# Tuning a nanobody against a TUDOR domain protein

The surface this nanobody covers on the Hypervirulence associated protein TUDOR domain-containing protein consists mostly of strands, edged by short loops. It mixes aromatic, aliphatic and basic side chains with a stretch rich in glycine.

Target sequence: MKRGDRVSWIYQGKRTFGVITSIGGKRASIKGPSGGTVTRVGSDDDPIVRIKSESTGNAVLKKRSEVKAAPKRR

Starting nanobody: QVQLQESGGGLVQPGGSLRLSCAASGFTFSDYYMSWVRQAPGEGREWVSSIDSVTGNTYYADSVKGRFTIARDNVKNTLYLLMDSLKSDDTAVYYCARYDVDNGSMSWGQGTQVTVSS

A model of the two together, with the target as the first chain:
């Protein structure tokens, strides 16, 4: 799993897609759309992945275990 | 289901103070980055302040820095905005917001009106 990989997860019962922008470590941060810094914590065994959501265009923080690889779009 | 309910707004004179509260339910409040956003009549929503769940770091728009203080009480599941030195330009509906990093979406409360008038 690496930058540029397409991934999916379930959000409110619907499969949602995004593209990995970076692999964070145990702790990762992104700039929220409102201007502050948003942080999430995973673990050494389940690091945080930074993703750009295809549906919202906004940054997403997920644990590595919470996402599945998805086929790249044509 | 996420619920956010703001309270504490009202009419104050310039230079006055108010404390806004946002009661949160339907999610683990202590895990989420929270924000205050405001909207003046006929204008778009303007970000005011945020507090990160993990670091506890606070962030402020330049227009309110030094006058407003964001705080959270994770026992009471309540977000606060302490507003001092209020100006007429601070007149707006103030919304409590939760940024959902699981999808990059926002949840909003109903808002509470703050009016600064002489």
């Amino acid at each position: 799993m690496k930058r540029g990989d397409r991934v999916s997860w379930i959000y409110q019962g619907k499969r949602t897609f995004g593209v990995i922008t970076s692999i964070g470590g145990k702790r990762a941060s992104i700039k929220g759309p409102s201007g502050g810094t948003v942080t999430r914590v995973g673990s050494d065994d389940d690091p945080i992945v930074r993703i750009k959501s295809e549906s919202t265009g906004n940054a997403v923080l997920k644990k590595r275990s919470e996402v599945k690889a998805a086929p790249k779009r044509r | 289901q996420v619920q956010l309910q703001e309270s504490g707004g009202g009419l104050v004179q310039p230079g006055g103070s108010l404390r806004l509260s946002c009661a949160a339910s339907g999610f683990t409040f202590s895990d989420y980055y929270m924000s205050w956003v405001r909207q003046a009549p006929g204008e778009g929503r303007e970000w005011v302040s945020s507090i990160d769940s993990v670091t506890g770091n606070t962030y402020y728009a330049d227009s309110v820095k030094g006058r407003f203080t964001i705080a959270r009480d994770n026992v009471k599941n309540t977000l606060y905005l302490l507003m001092d030195s209020l100006k007429s330009d601070d007149t707006a509906v103030y919304y409590c917001a939760r940024y959902d990093v699981d999808n990059g979406s926002m949840s909003w409360g109903q808002g509470t009106q703050v009016t600064v008038s002489s």

Residues are numbered sequentially along each chain, without an antibody numbering scheme. All structures and binding outcomes here are computed rather than measured. The starting nanobody, which the model cannot place reliably on the target, is our first lead.

1. Per the model, the CDR3 swap M106E probably leaves affinity about the same. A flexible, hydrophobic side chain becomes an acid, but neither version has a dependable pose from which to read contacts. We keep the starting sequence.

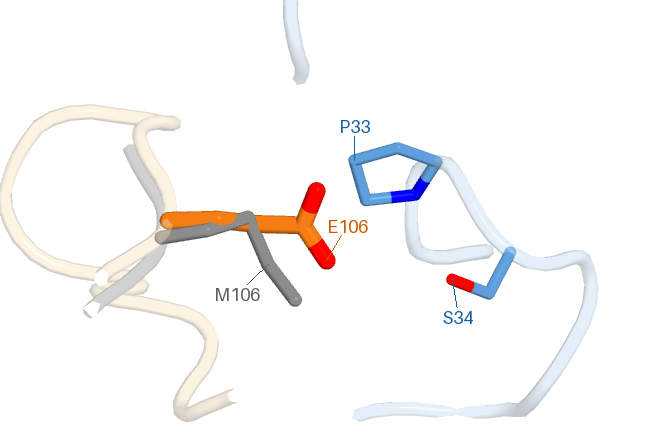
M106E near target P33 and S34, with the old side chain gray, the new one orange and target residues blue. Here and below, any dashes link polar atoms that lie close in one sampled model; some don't hold up in repeat predictions, and the text doesn't count them.

2. Predicted affinity for the G104Y design goes down. Tyrosine adds bulk to CDR3 and restricts its backbone, though without a reliable pose neither effect can be confirmed as the cause. The swap is dropped.

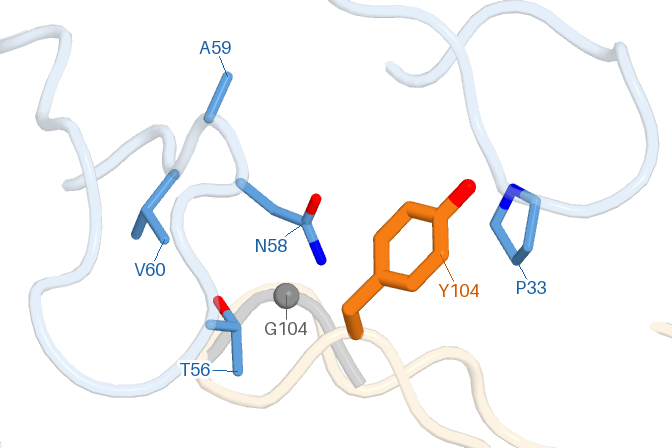
G104Y with target P33, T56, N58, A59 and V60.

3. The design combining Y33R, D52W, V101Q and G104N is computed to be affinity-reducing. All three CDRs change and the placement remains uncertain, so no single swap can be blamed. The current lead stays.

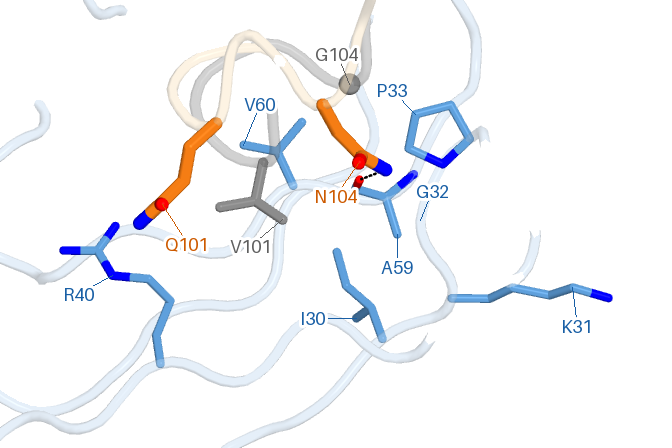
G104N and V101Q with target I30, P33, R40 and V60.

4. Per the model, F29S in CDR1 probably boosts affinity. The nanobody now takes a well-defined pose, yet S29 only grazes target R40, so direct contact does not explain the gain. Removing the large ring may let CDR1 settle differently. This design becomes the current lead.

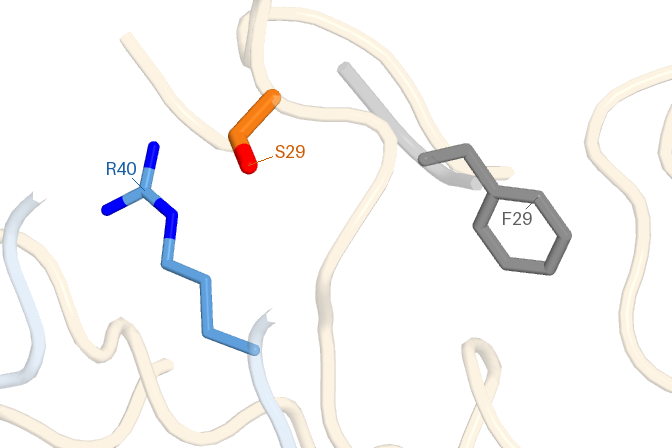
F29S near target R40, with the old binder laid onto the new pose.

5. With V54L and D102G together, predicted affinity goes up. In CDR2, position 54 shifts its packing from target T39 to R40. In CDR3, G102 keeps the backbone hydrogen bond to target W9 but gives up packing against Y11 and salt bridges to R40 and K62. It also removes an acid from beside target E66, which may relieve repulsion. Meanwhile, binder Y33 moves its hydrogen bond from the backbone of target G35 to that of T39, and binder S35 and W47 gain contacts with target S34 and G36, respectively. Both swaps carry forward, their separate contributions unknown.

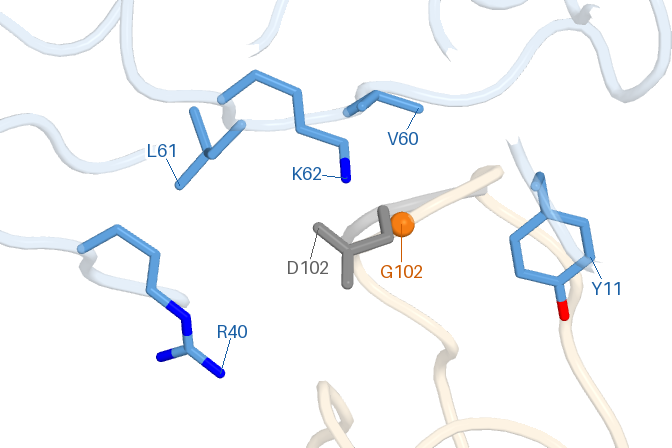
D102G with target Y11, R40 and K62.

6. The G102S design is classed as affinity-enhancing in the prediction. Serine keeps the backbone bond to target W9 and restores packing against Y11, while binder V101 gains a backbone-to-backbone hydrogen bond with target L61. A small, neutral side chain plausibly fills this spot without the cost of a charge. S102 joins the current lead.

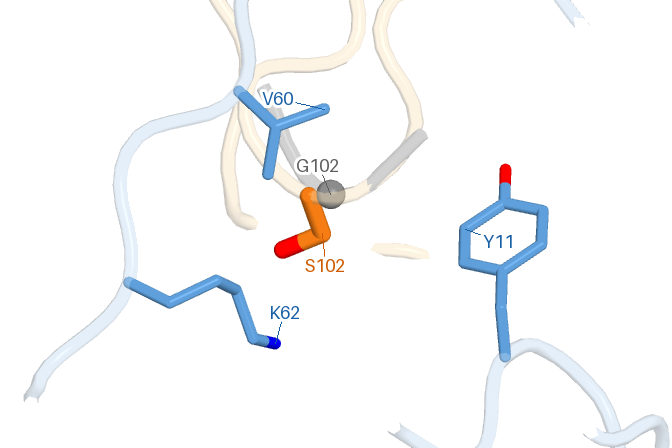
G102S with target Y11, V60 and K62.

7. Per the model, Y33F with M106E probably does little to affinity. Lacking a hydroxyl, F33 loses the bond to the backbone of target T39, but rests against G36 as well as V38. E106 stays on target P33 and trades packing against S34 for a hydrogen bond to N58. Gains and losses may cancel, and the current lead is unchanged.

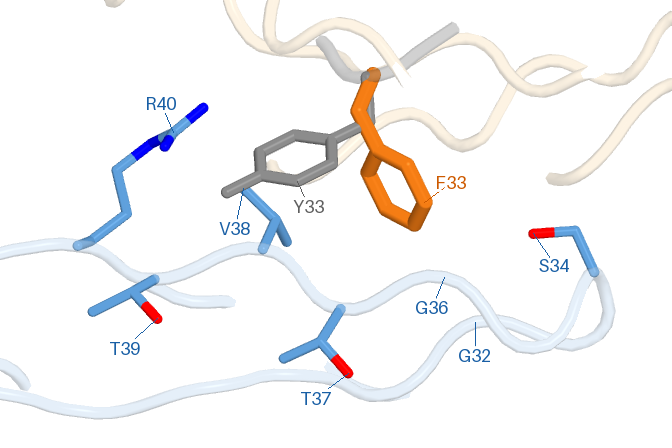
Y33F with target G36, V38 and T39.

8. Predicted affinity for the design with L54I, N57D, S102D and M106F falls sharply. D102 adds salt bridges to target R40 and K62, but I54 slips from target R40 to T39, and F106 loses target S34. Binder S35 and V37 also let go of that serine. Position 57 makes no lasting contact either way. New salt bridges evidently do not guarantee a gain, and none of these swaps is kept.

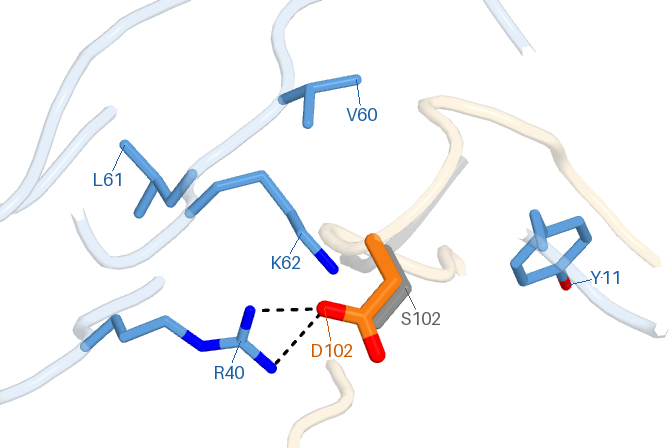
S102D with target Y11, R40 and K62.

9. Y33F alone is computed to be strongly affinity-reducing. The ring still lies against target V38, but the bond to T39 disappears. Framework residues V37 and W47 lose target S34, and binder V101 loses target R40. Comparison with design 7 suggests that M106E offsets the cost of this swap. The current lead keeps Y33.

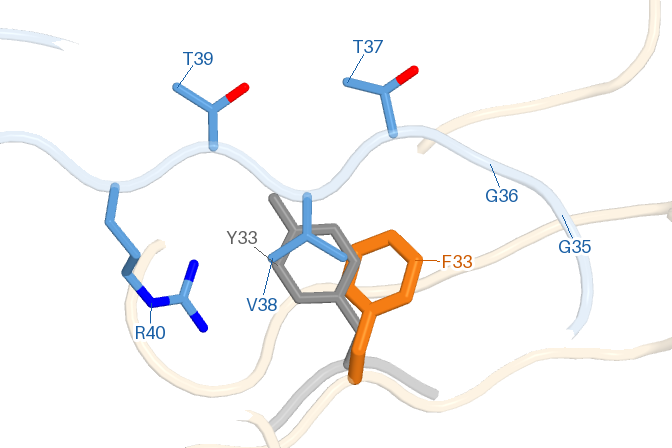
Y33F with target G35, G36, V38 and T39.

10. Per the model, combining Y33I, S102D, N103H and M106L probably leaves affinity roughly level. I33 holds target V38 without the T39 bond, and L106 holds target P33 without S34. In possible compensation, D102 forms a salt bridge with target K62, and H103 adds a hydrogen bond to target S55 while preserving the contacts with Y11, S53 and T56. The current lead stands.

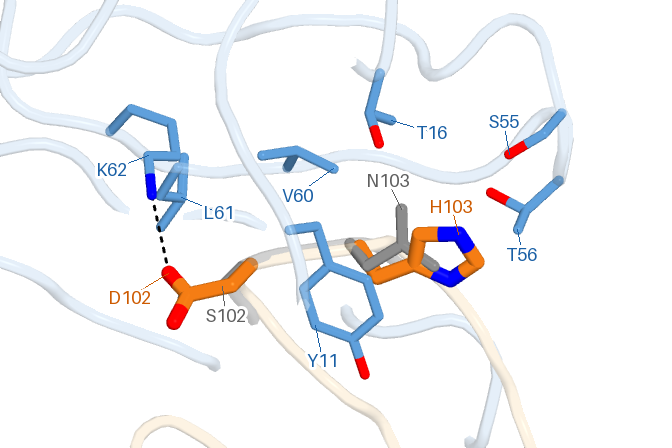
N103H and S102D with target Y11, S55, T56 and K62.

11. Predicted affinity for the L54I design drops steeply. Leucine packs against target R40, whereas isoleucine hardly reaches it, and binder V37 loses target S34. Branching closer to the backbone may fit poorly in this setting, although these modest changes only partly explain so large a drop. We keep L54.

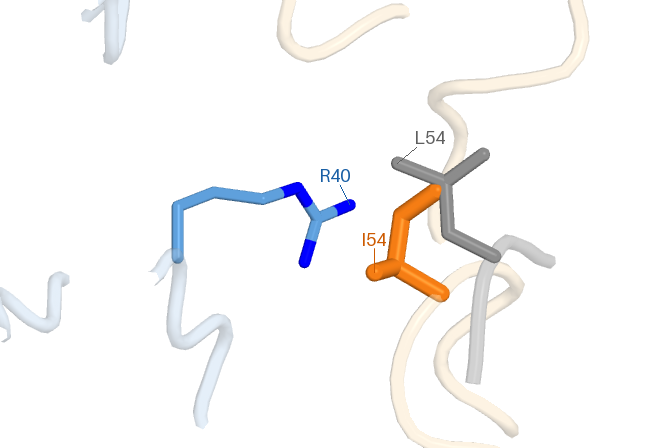
L54I beside target R40.

12. The pair Y32R and Y99I is predicted to be strongly affinity-reducing. In the current lead, Y32 only brushes target R40, while Y99 packs against target I30, P33 and V38 and hydrogen-bonds to the backbone of A59. The new design has no trustworthy pose. Losing that well-connected tyrosine could be responsible, as could placing a positive charge near target R40. Both swaps are dropped.

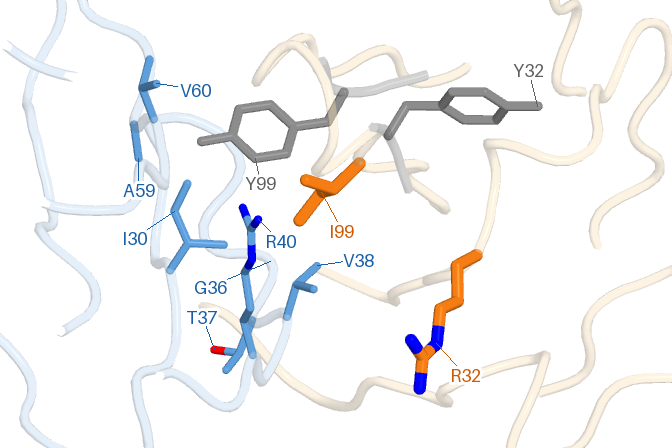
Y99I and Y32R with target I30, V38, R40 and A59.

13. Per the model, G104L probably lowers affinity a great deal. G104 makes a backbone hydrogen bond to target N58, and with leucine the nanobody can no longer be placed reliably. Together with design 2, this suggests that the loop needs glycine's small size or backbone freedom. G104 stays.

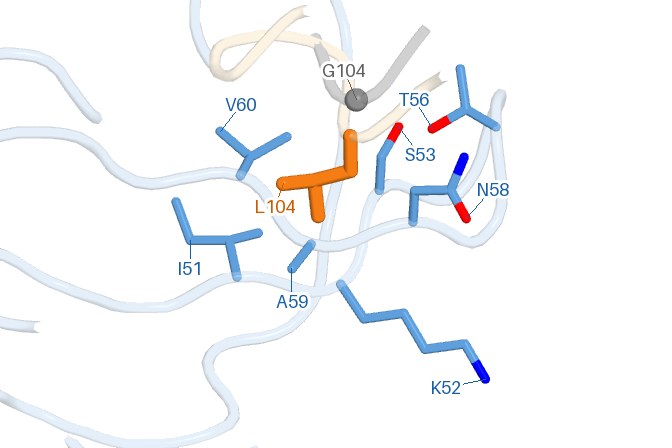
G104L laid onto the earlier design's pose, with target S53, T56, N58 and V60.

14. With Y33L and S102D, predicted affinity goes down. L33 touches target G36 and V38 but cannot bond to T39, while D102 gains salt bridges to target R40 and K62. Binder S35 and V37 lose target S34, and binder Y99 loses target V38. These losses may outweigh the charge pairing, and neither swap is kept.

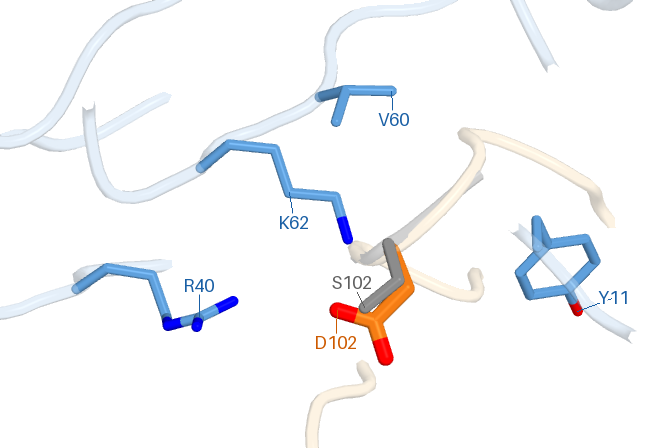
S102D with target Y11, R40, V60 and K62.

15. The design carrying D31Y, Y32D, D52W and N103M is modelled as strongly affinity-reducing. It removes both acids that form salt bridges with target R40, and replaces N103, which packs against target Y11 and makes backbone hydrogen bonds to S53 and T56. The new acid at position 32 apparently cannot compensate, but no reliable pose remains to show why. The current lead stays.

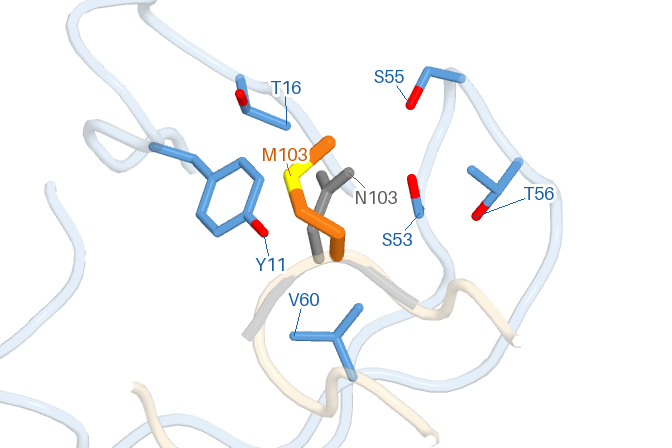
N103M with target Y11, S53, S55 and T56.

16. Per the model, Y32Q, L54W, S102W and N103H together probably weaken binding greatly. Positions 32 and 54 meet target R40 much as before. W102 spreads across target R40, I48, L61 and K62, and its backbone bond moves from W9 to K62. H103 keeps target Y11 but loses S53 and T56. Since histidine preserves those bonds in design 10, the bulky W102 may be displacing the loop. All four swaps are dropped.

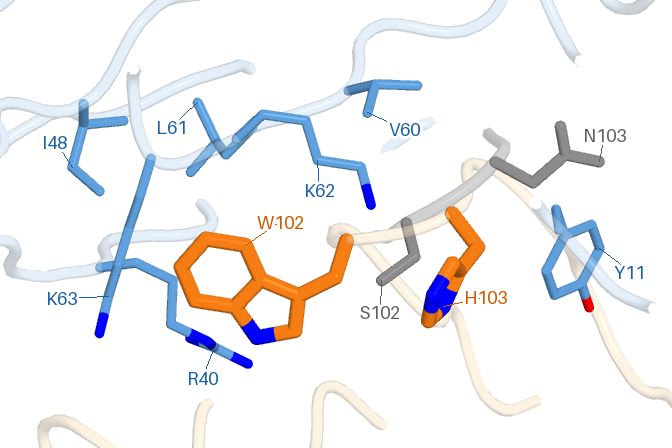
S102W and N103H with target Y11, R40, I48, L61 and K62.

17. Predicted affinity for the Y99R design falls far below that of the current lead. The pose becomes uncertain, as in design 12, but here position 99 is isolated. A flexible, charged arginine is probably a poor substitute for a ring lying against the nonpolar target residues I30, P33 and V38. Y99 is retained.

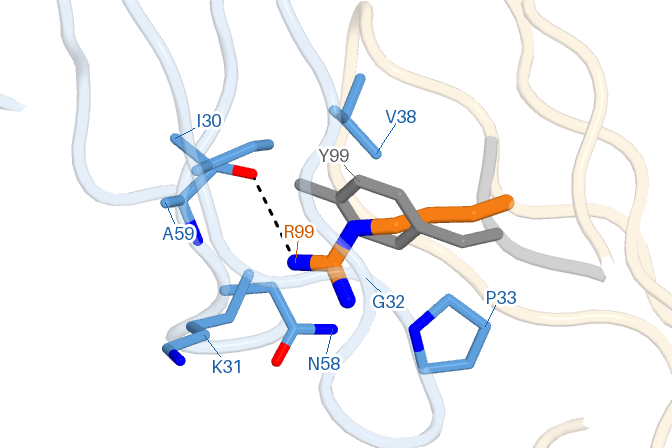
Y99R with target I30, P33, V38 and A59.

18. The combination of S30D, Y33F, L54I and M106E is computed to be affinity-enhancing. F33 gives up the bond to target T39 and packs against G36 and V38. I54 holds target R40, and E106 keeps target P33 but not S34. Binder S102 gains a hydrogen bond to target K62, while Y99 and V101 lose target V38 and R40, respectively. Position 30 makes no lasting contact before or after, though added negative charge may suit this basic target. The contacts do not clearly explain the gain, and because Y33F and L54I each fare badly alone, the swaps appear to depend on their context. All four carry forward.

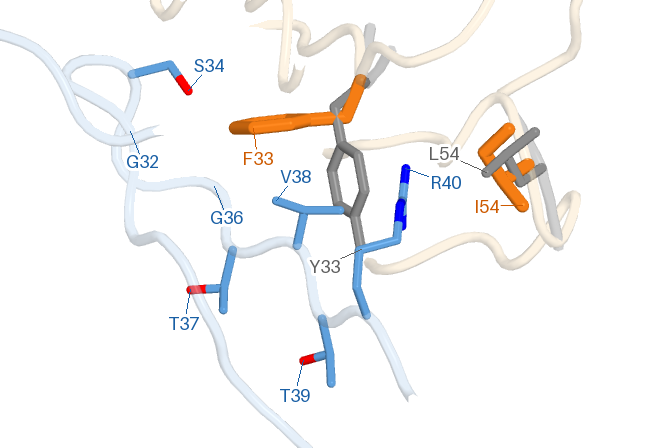
Y33F and L54I with target G36, V38, T39 and R40.

Design 18 is the best overall, with a confidently modelled interface and predicted binding far better than at the start. Its net swaps are F29S, S30D, Y33F, V54I, D102S and M106E.

Final nanobody: QVQLQESGGGLVQPGGSLRLSCAASGFTSDDYFMSWVRQAPGEGREWVSSIDSITGNTYYADSVKGRFTIARDNVKNTLYLLMDSLKSDDTAVYYCARYDVSNGSESWGQGTQVTVSS

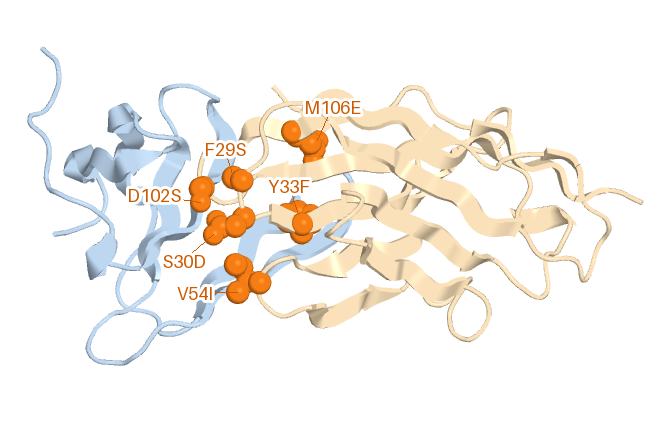
The whole final complex, with the target pale blue, the binder pale orange and side chains that differ from the start as orange spheres.

The predictions favor a binder whose CDR3 lies closely along the target's strands. Tyrosine at 99 covers target I30 and P33, D100 hydrogen-bonds to target Y11, and residues 101 to 104 make backbone hydrogen bonds with target L61, W9, S53, T56 and N58. This stretch does best with a small, neutral serine at 102 and glycine at 104.

Around it, the predictions favor acids at 31 and 52 and an aliphatic side chain at 54, all meeting target R40, along with serine in place of phenylalanine at 29. An aromatic ring at 33 covers target V38, while binder S35, V37, W47 and W108 surround target S34, where contact is lost in many of the weaker designs.

The predictions argue against bulk at 104, arginine at 99 and, less certainly, tryptophan at 102 or removal of the acids at 31 and 52. No design that restores D102 improves on its lead, despite the salt bridges. F33 and I54 are disfavored as single swaps, and are favored only in the combination that also carries D30 and E106.